The target was a DUF1801 domain-containing protein from Robertkochia marina.

Target sequence: MNPAEQYILQQKEPWRDFLLQLKVLVEKQVPEADLLFKYGIPFYYLKGRPFCYLLANKKYVDLGIVRGNRLTNNLDNLEKGKRQTVRSLRYKDPDDFDLEVLQTVLDEAAGLY

Starting minibinder: MKLSKEEKREKRRRIKASIADLEPYLEEMFERLVASGRYTVSDEEFREIQAKMEKLLPDYGLEDDEDGIDEIKAAILLGIVEFLEANEKKALLQ

Folding the sequences together gives this model.
Amino acid sequence: MNPAEQYILQQKEPWRDFLLQLKVLVEKQVPEADLLFKYGIPFYYLKGRPFCYLLANKKYVDLGIVRGNRLTNNLDNLEKGKRQTVRSLRYKDPDDFDLEVLQTVLDEAAGLY
Amino acid sequence: MKLSKEEKREKRRRIKASIADLEPYLEEMFERLVASGRYTVSDEEFREIQAKMEKLLPDYGLEDDEDGIDEIKAAILLGIVEFLEANEKKALLQ
């Protein structure tokens, strides 16, 4: 079992199941992305460059978009905080999930590569 | 188990102080990478920063605080990702 899959399977519910679904959806939407395990988390690379990552903790799951500062769509759905480049789709509850938002964010982000 | 407003503020101060104490180690690492012409963070370098975090946690009473540890880990990750993106042109030569 590769380390990225092991990371996801170690998470407590509801995040374990949610992350498994996110992994499927990211790979379906951006099939050329390569899943690695970097910096302690599942980390997708696109065309050999950092693209997005899956971060889980007790309170939320982040889909972190490395070139998030270049996105122009769905800005109301992207968590910025004090970050300069990264933006996140932050899920404090699996019920916050919105498939159209995910697909649109990933398509625009992948188009930056 | 709920924390009072005062306990939440004190916990947040300790987390912020821990992150502030880690920032010089990240900066030293990034400076070494730039000086050596490397614009990527290796698994070993990542493990070194994680080890520094673990040594700091007791000093701030955070070694058993899952939420605090998660926040500090997220800060380390962010620092690394921001470094990688800020140096993307030079990283293409790696």
């Amino acid at each position: 079992m590769n380390p990225a899959e092991q990371y996801i399977l170690q998470q407590k519910e509801p995040w374990r199941d949610f992350l498994l679904q996110l992994k499927v959806l990211v790979e379906k939407q951006v099939p050329e992305a390569d899943l690695l395990f970097k910096y302690g988390i599942p980390f997708y690379y696109l065309k050999g460059r950092p693209f997005c990552y899956l971060l889980a903790n007790k309170k939320y799951v982040d889909l972190g978009i490395v070139r998030g500062n270049r996105l122009t769509n769905n800005l109301d759905n992207l968590e910025k905080g004090k970050r300069q480049t990264v933006r996140s789709l932050r899920y404090k509850d699996p019920d916050d999930f919105d498939l159209e938002v995910l697909q649109t964010v990933l398509d625009e982000a992948a188009g930056l590569y | 188990m709920k924390l009072s407003k005062e306990e939440k503020r004190e916990k947040r101060r300790r987390i912020k102080a821990s992150i502030a104490d880690l920032e010089p180690y990240l900066e030293e690492m990034f400076e070494r990478l730039v000086a050596s012409g490397r614009y990527t963070v290796s698994d070993e370098e990542f493990r070194e920063i994680q080890a520094k975090m673990e040594k700091l946690l007791p000093d701030y009473g955070l070694e058993d605080d899952e939420d605090g540890i998660d926040e500090i880990k997220a800060a380390i990750l962010l620092g690394i990702v921001e470094f990688l993106e800020a140096n993307e042109k030079k990283a293409l030569l790696q």

All structures and effects described here were computed, and none was measured in an experiment.

The first variant changed the binder from I to R at position 80 and E to Q at position 88. It was predicted to diminish binding sharply, so the starting design remained the current lead. Binder I80 had rested against target Y39, and E88 had formed salt bridges with target R49, R67 and R70. No reliable bound structure emerged, so lost hydrophobic packing and lost charge were only plausible causes.

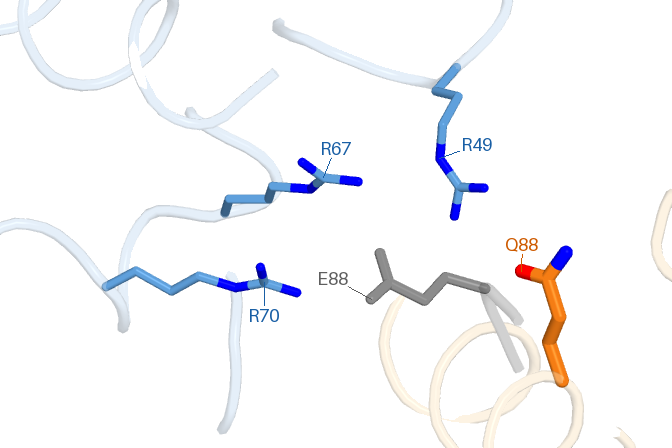
E to Q at position 88, overlaid on the earlier pose, with the old side chain gray, the new one orange and target R49, R67 and R70 blue. These views use one predicted model apiece and draw its polar contacts as dashes; the description keeps to bonds found in a majority of the models.

Next came A to E at position 74 and V to I at position 81. Together they were predicted to boost binding, and both entered the current lead. Where alanine had only grazed target L55, E74 packed against it and hydrogen-bonded to target Y60, despite the like charge of target D62 nearby. The larger I81 kept target F43 and V86 while trading V66 for Y53. Either replacement could have improved the fit.

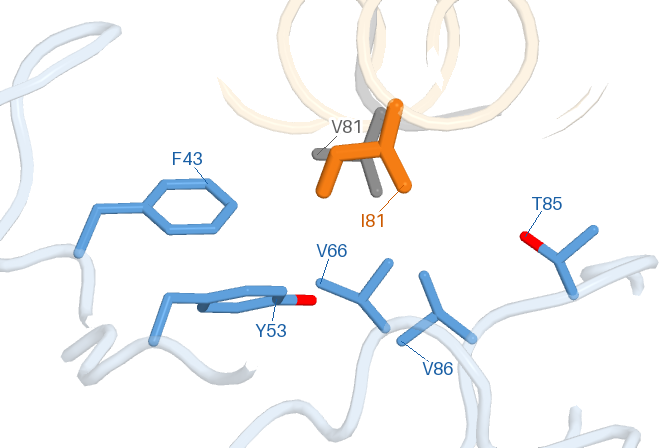
V to I at position 81, among target F43, Y53, V66 and V86.

A variant with D to E at positions 43 and 70 was predicted to diminish binding and was dropped. Binder residue 43 gave up its salt bridge to target K38, instead lying against K38 and Y39 and bonding to the Y39 backbone. Residue 70 lost its faint touch on target N57. Since charge was conserved, side-chain length probably mattered.

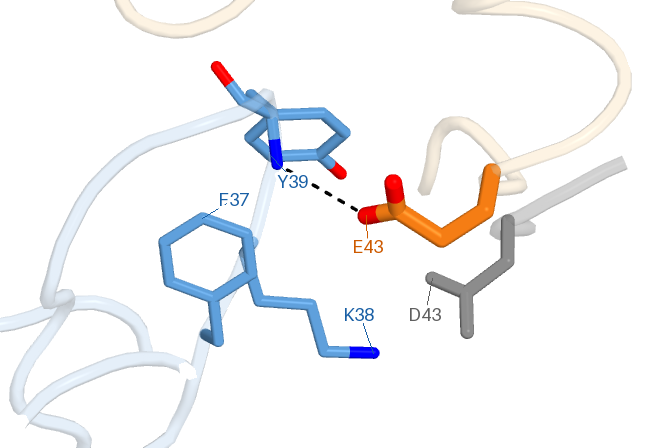
D to E at position 43, beside target K38 and Y39.

Then came I to V at position 80 with I to T at position 81, a pair predicted to diminish binding greatly. Binder V80 still met target Y39, but T81 lost target Y53 and scarcely reached F43 and V86. Threonine was probably too polar for that hydrophobic patch, though its effect was not isolated.

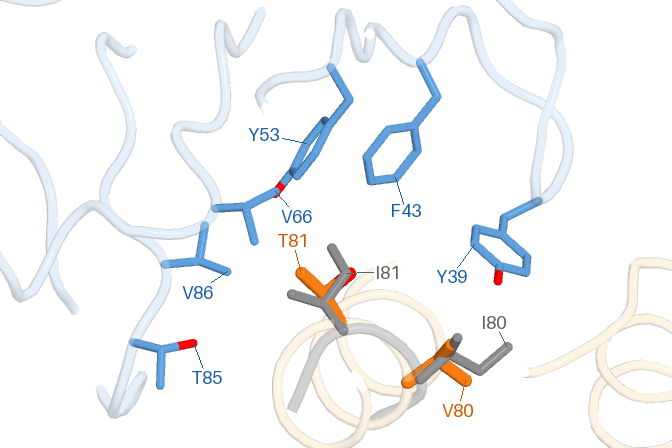
I to V at position 80 and I to T at position 81, with target Y39, F43, Y53 and V86.

G to K at position 37 and L to D at position 78 were predicted to boost binding, and this variant became the current lead. Binder residue 37 had no lasting target contact before or after. Residue 78 let go of target V86 but stayed against R83, whose positive charge may have suited aspartate, although no salt bridge appeared. Binder E74 also gained a hydrogen bond to target N57. The contacts did not settle which replacement helped.

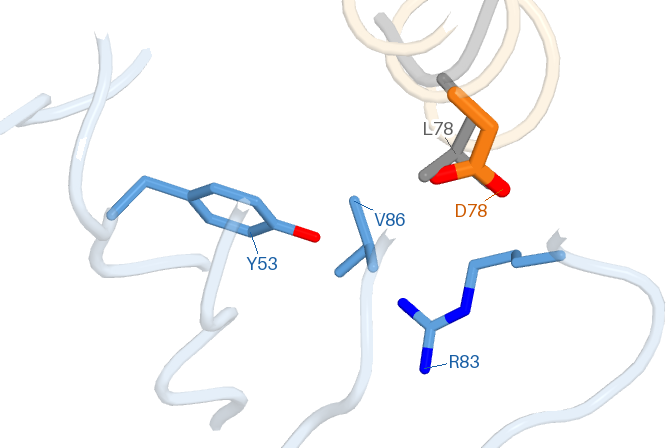
L to D at position 78, near target Y53, R83 and V86.

Another variant combined I to D at position 81 with L to Y at position 92. It was predicted to diminish binding severely. Binder I81 had sat against target F43, Y53 and V86, and L92 against target R49, but the variant could not be placed with confidence. Burying a charge among hydrophobic side chains is costly, which made D81 the likelier cause.

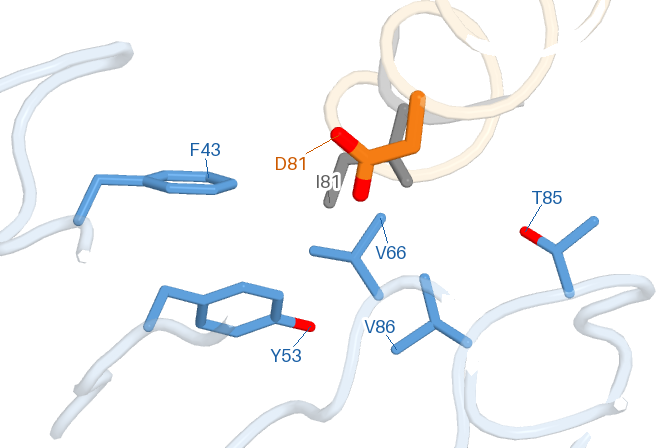
I to D at position 81, with target F43, Y53 and V86.

Pairing L to P at position 84 with E to D at position 85 was predicted to diminish binding. Proline, which tends to disrupt helices, lost the leucine's contact with target Y39 and its backbone hydrogen bond to target R49. The shorter D85 kept the salt bridge to target R70, but not those to R49 and R67. Either loss could have contributed.

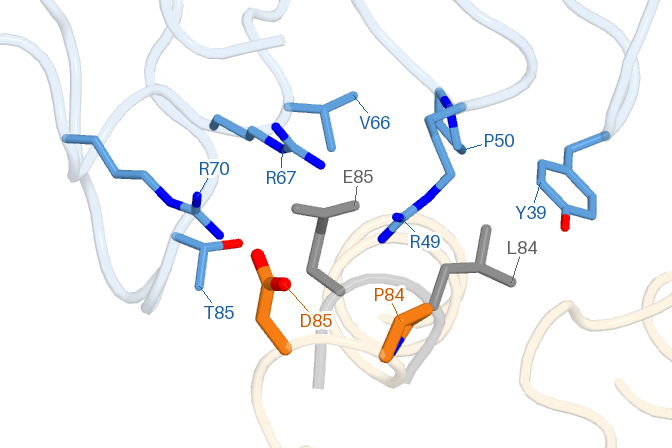
L to P at position 84 and E to D at position 85, with target Y39, R49, R67 and R70.

With E to D at positions 27 and 54, predicted binding was essentially unchanged, and the current lead stayed. Neither binder position engaged the target with either acid, which probably explained the tolerance.

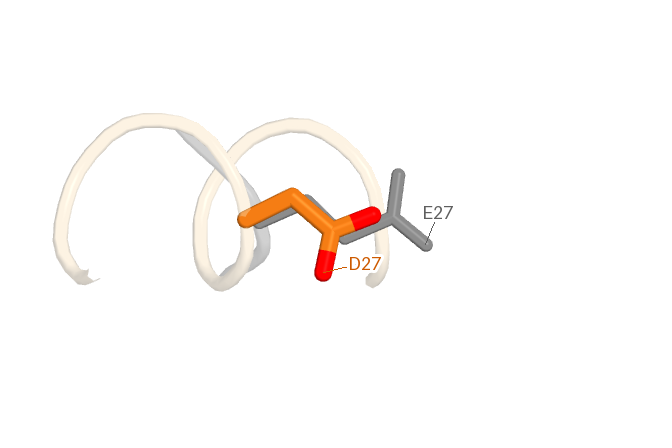
E to D at position 27, with no target residue near enough to draw.

R to K at position 13 and L to I at position 22 left predicted binding about level and were not kept. Both were conservative replacements in the binder's first helix, without stable target contacts before or after.

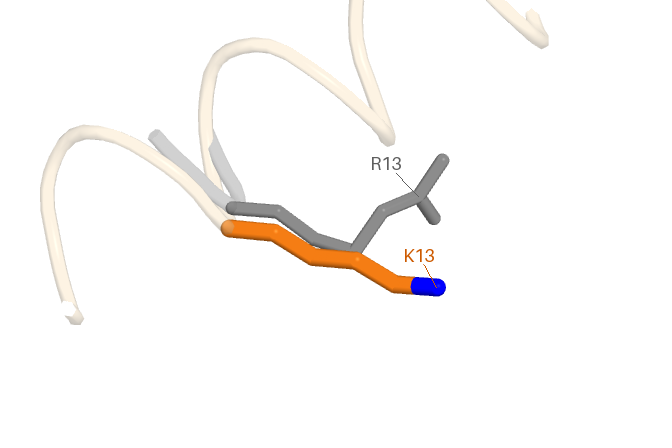
R to K at position 13, with no target residue within drawing range.

The next variant carried V to K at position 41 and F to L at position 46, and was predicted to diminish binding strongly. In a binder loop, V41 had held target Y39 through packing and a backbone hydrogen bond, and lysine kept neither. Binder L46 still touched that tyrosine, as R47 and Q50 now did, but this apparently failed to compensate.

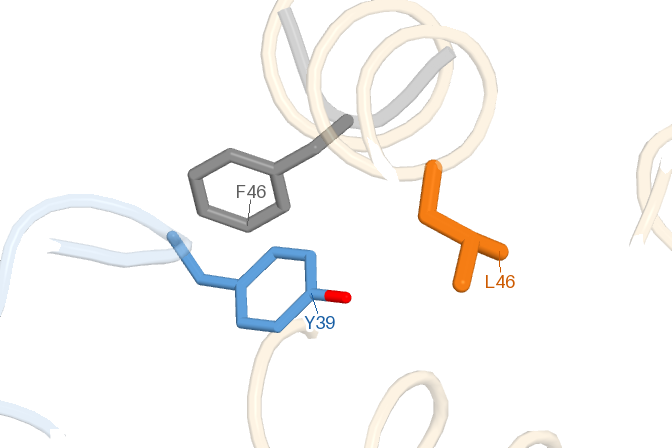
F to L at position 46 beside target Y39, with the old binder overlaid on the new pose.

I to V at position 81 came with E to W at position 85, and the two were predicted to diminish binding by a wide margin. Binder V81 returned to its original contacts, giving up target Y53 for V66. W85 lay against target R67 and R70 but could not form salt bridges. The missing charge seemed a likely cause, though the valine may have contributed.

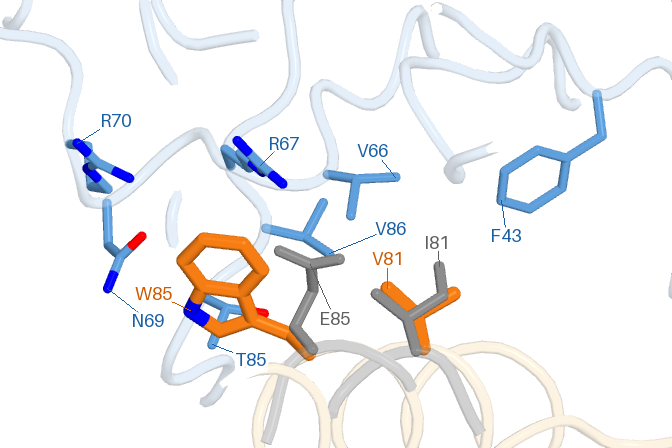
I to V at position 81 and E to W at position 85, with target F43, R67, R70 and V86.

I to Q at position 80, together with E to R at position 85, was predicted to diminish binding steeply. Binder Q80 still leaned on target Y39, although with a more polar side chain. R85 put a positive charge beside target R67 and R70, presumably turning attraction into repulsion.

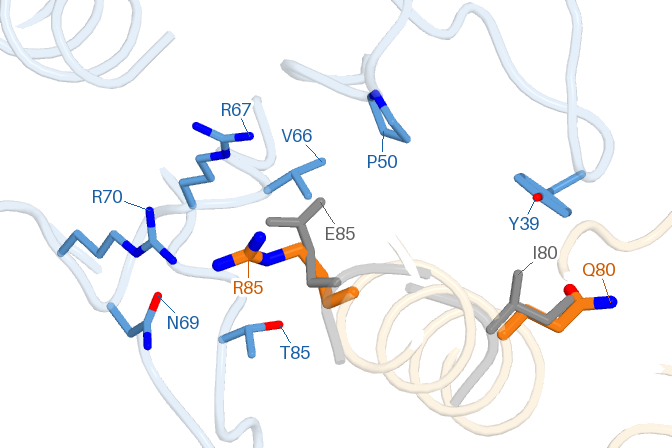
I to Q at position 80 and E to R at position 85, with target Y39, R67 and R70.

V to W at position 41 and F to W at position 46 followed. They were predicted to diminish binding greatly. Both tryptophans preserved the contacts with target Y39, but binder L84 lost its hold on target Y39 and R49, and the salt bridge to R49 passed from binder E85 to E88. The added bulk may have displaced the binder's third helix.

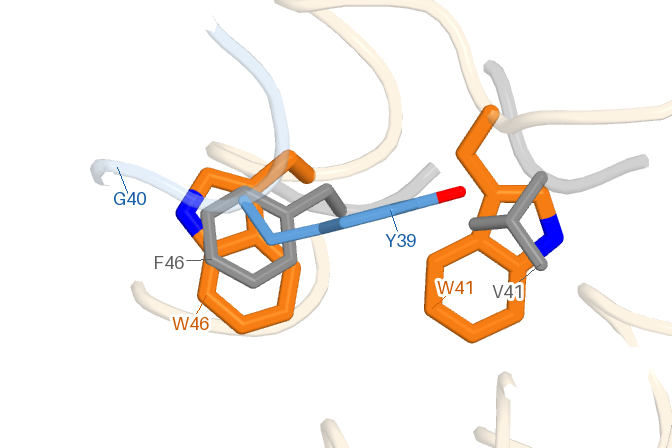
V to W at position 41 and F to W at position 46, around target Y39 and G40.

A variant bearing E to S at position 74 and I to E at position 81 was predicted to diminish binding drastically. It gave no dependable complex to inspect. Serine was probably too short to reproduce the glutamate's hydrogen bonds to target N57 and Y60, and binder E81 would have brought a charge to the hydrophobic patch.

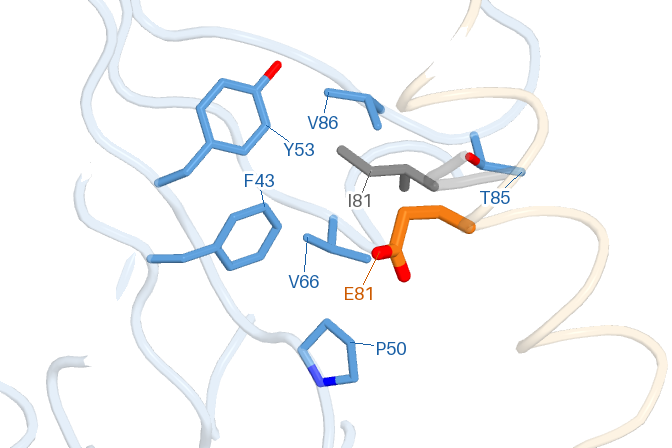
I to E at position 81, with target F43, Y53 and V86.

When F to I at position 46 joined E to R at position 85, the combination was predicted to diminish binding heavily. Binder I46 stayed on target Y39, but V41 stopped packing there and binder D43 lost its salt bridge to target K38. R85 bonded to the backbone of target V66, which seemingly could not offset the lost salt bridges and the like charge of target R67.

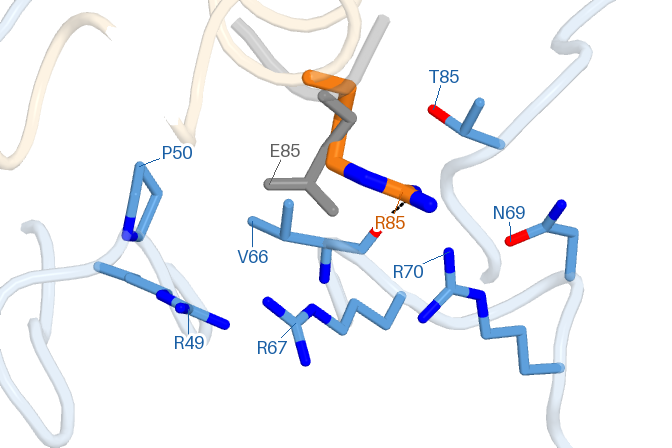
E to R at position 85, among target R49, V66, R67 and R70.

E to D at position 45 and L to M at position 84 made no appreciable difference to predicted binding, so neither was carried forward. Binder residue 45 stayed clear of the interface. M84, hydrophobic and helix-friendly like leucine, preserved the packing against target Y39 and the backbone hydrogen bond to target R49.

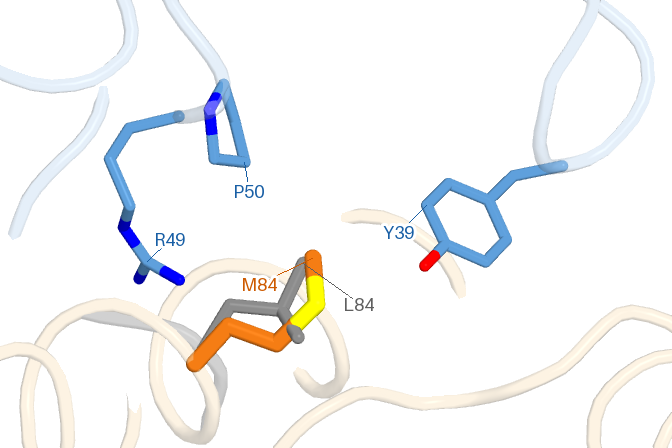
L to M at position 84, near target Y39, R49 and P50.

E to I at position 82 with E to D at position 85 was predicted to diminish binding. Binder I82 still touched target Q84 but no longer hydrogen-bonded to its backbone. D85 again kept target R70 while losing R49 and R67, suggesting that this position needed reach as well as charge.

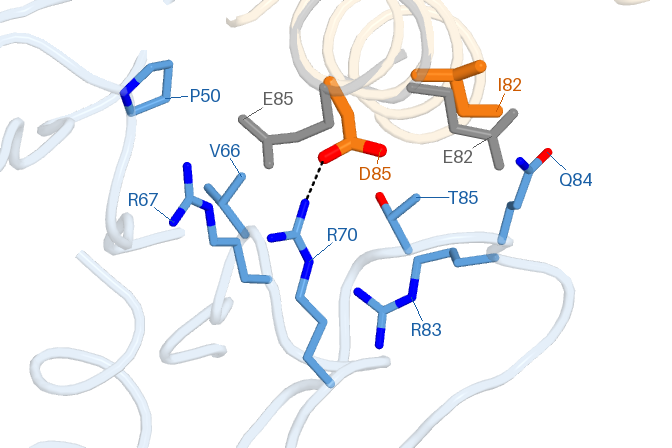
E to I at position 82 and E to D at position 85, with target R67, R70, Q84 and T85.

The best design overall carried G to K at position 37, A to E at position 74, L to D at position 78 and V to I at position 81. Together these were predicted to boost binding greatly over the start, with a confidently modelled interface.

Final sequence: MKLSKEEKREKRRRIKASIADLEPYLEEMFERLVASKRYTVSDEEFREIQAKMEKLLPDYGLEDDEDGIDEIKEAILDGIIEFLEANEKKALLQ

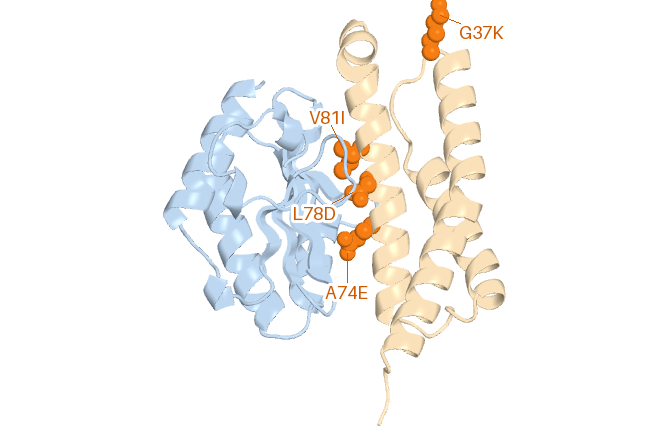
The final complex, with the target pale blue, the binder pale orange and side chains that differ from the start as orange spheres.

Because replacements came in pairs, the lessons for single positions remained inferences. The predictions favored a binder whose third helix laid hydrophobic side chains on the target, with I81 against target F43, Y53 and V86, and L77 against target Y39, I41 and Y53. They favored surrounding target Y39 with binder V41, F46, I80 and leucine or methionine at position 84.

Around that core they favored acids: binder E85 and E88 reaching into the target's cluster of R49, R67 and R70, binder D43 paired with target K38, and binder D78 beside target R83. Binder E74 added hydrogen bonds to target N57 and Y60, as binder E82 did to the backbone of target Q84.

The predictions disfavored variants with polar or charged residues at binder positions 80 and 81, a shorter, neutral or positive side chain at 85, proline at 84, or lysine or extra bulk at the positions cradling target Y39. Conservative replacements away from the interface made little predicted difference.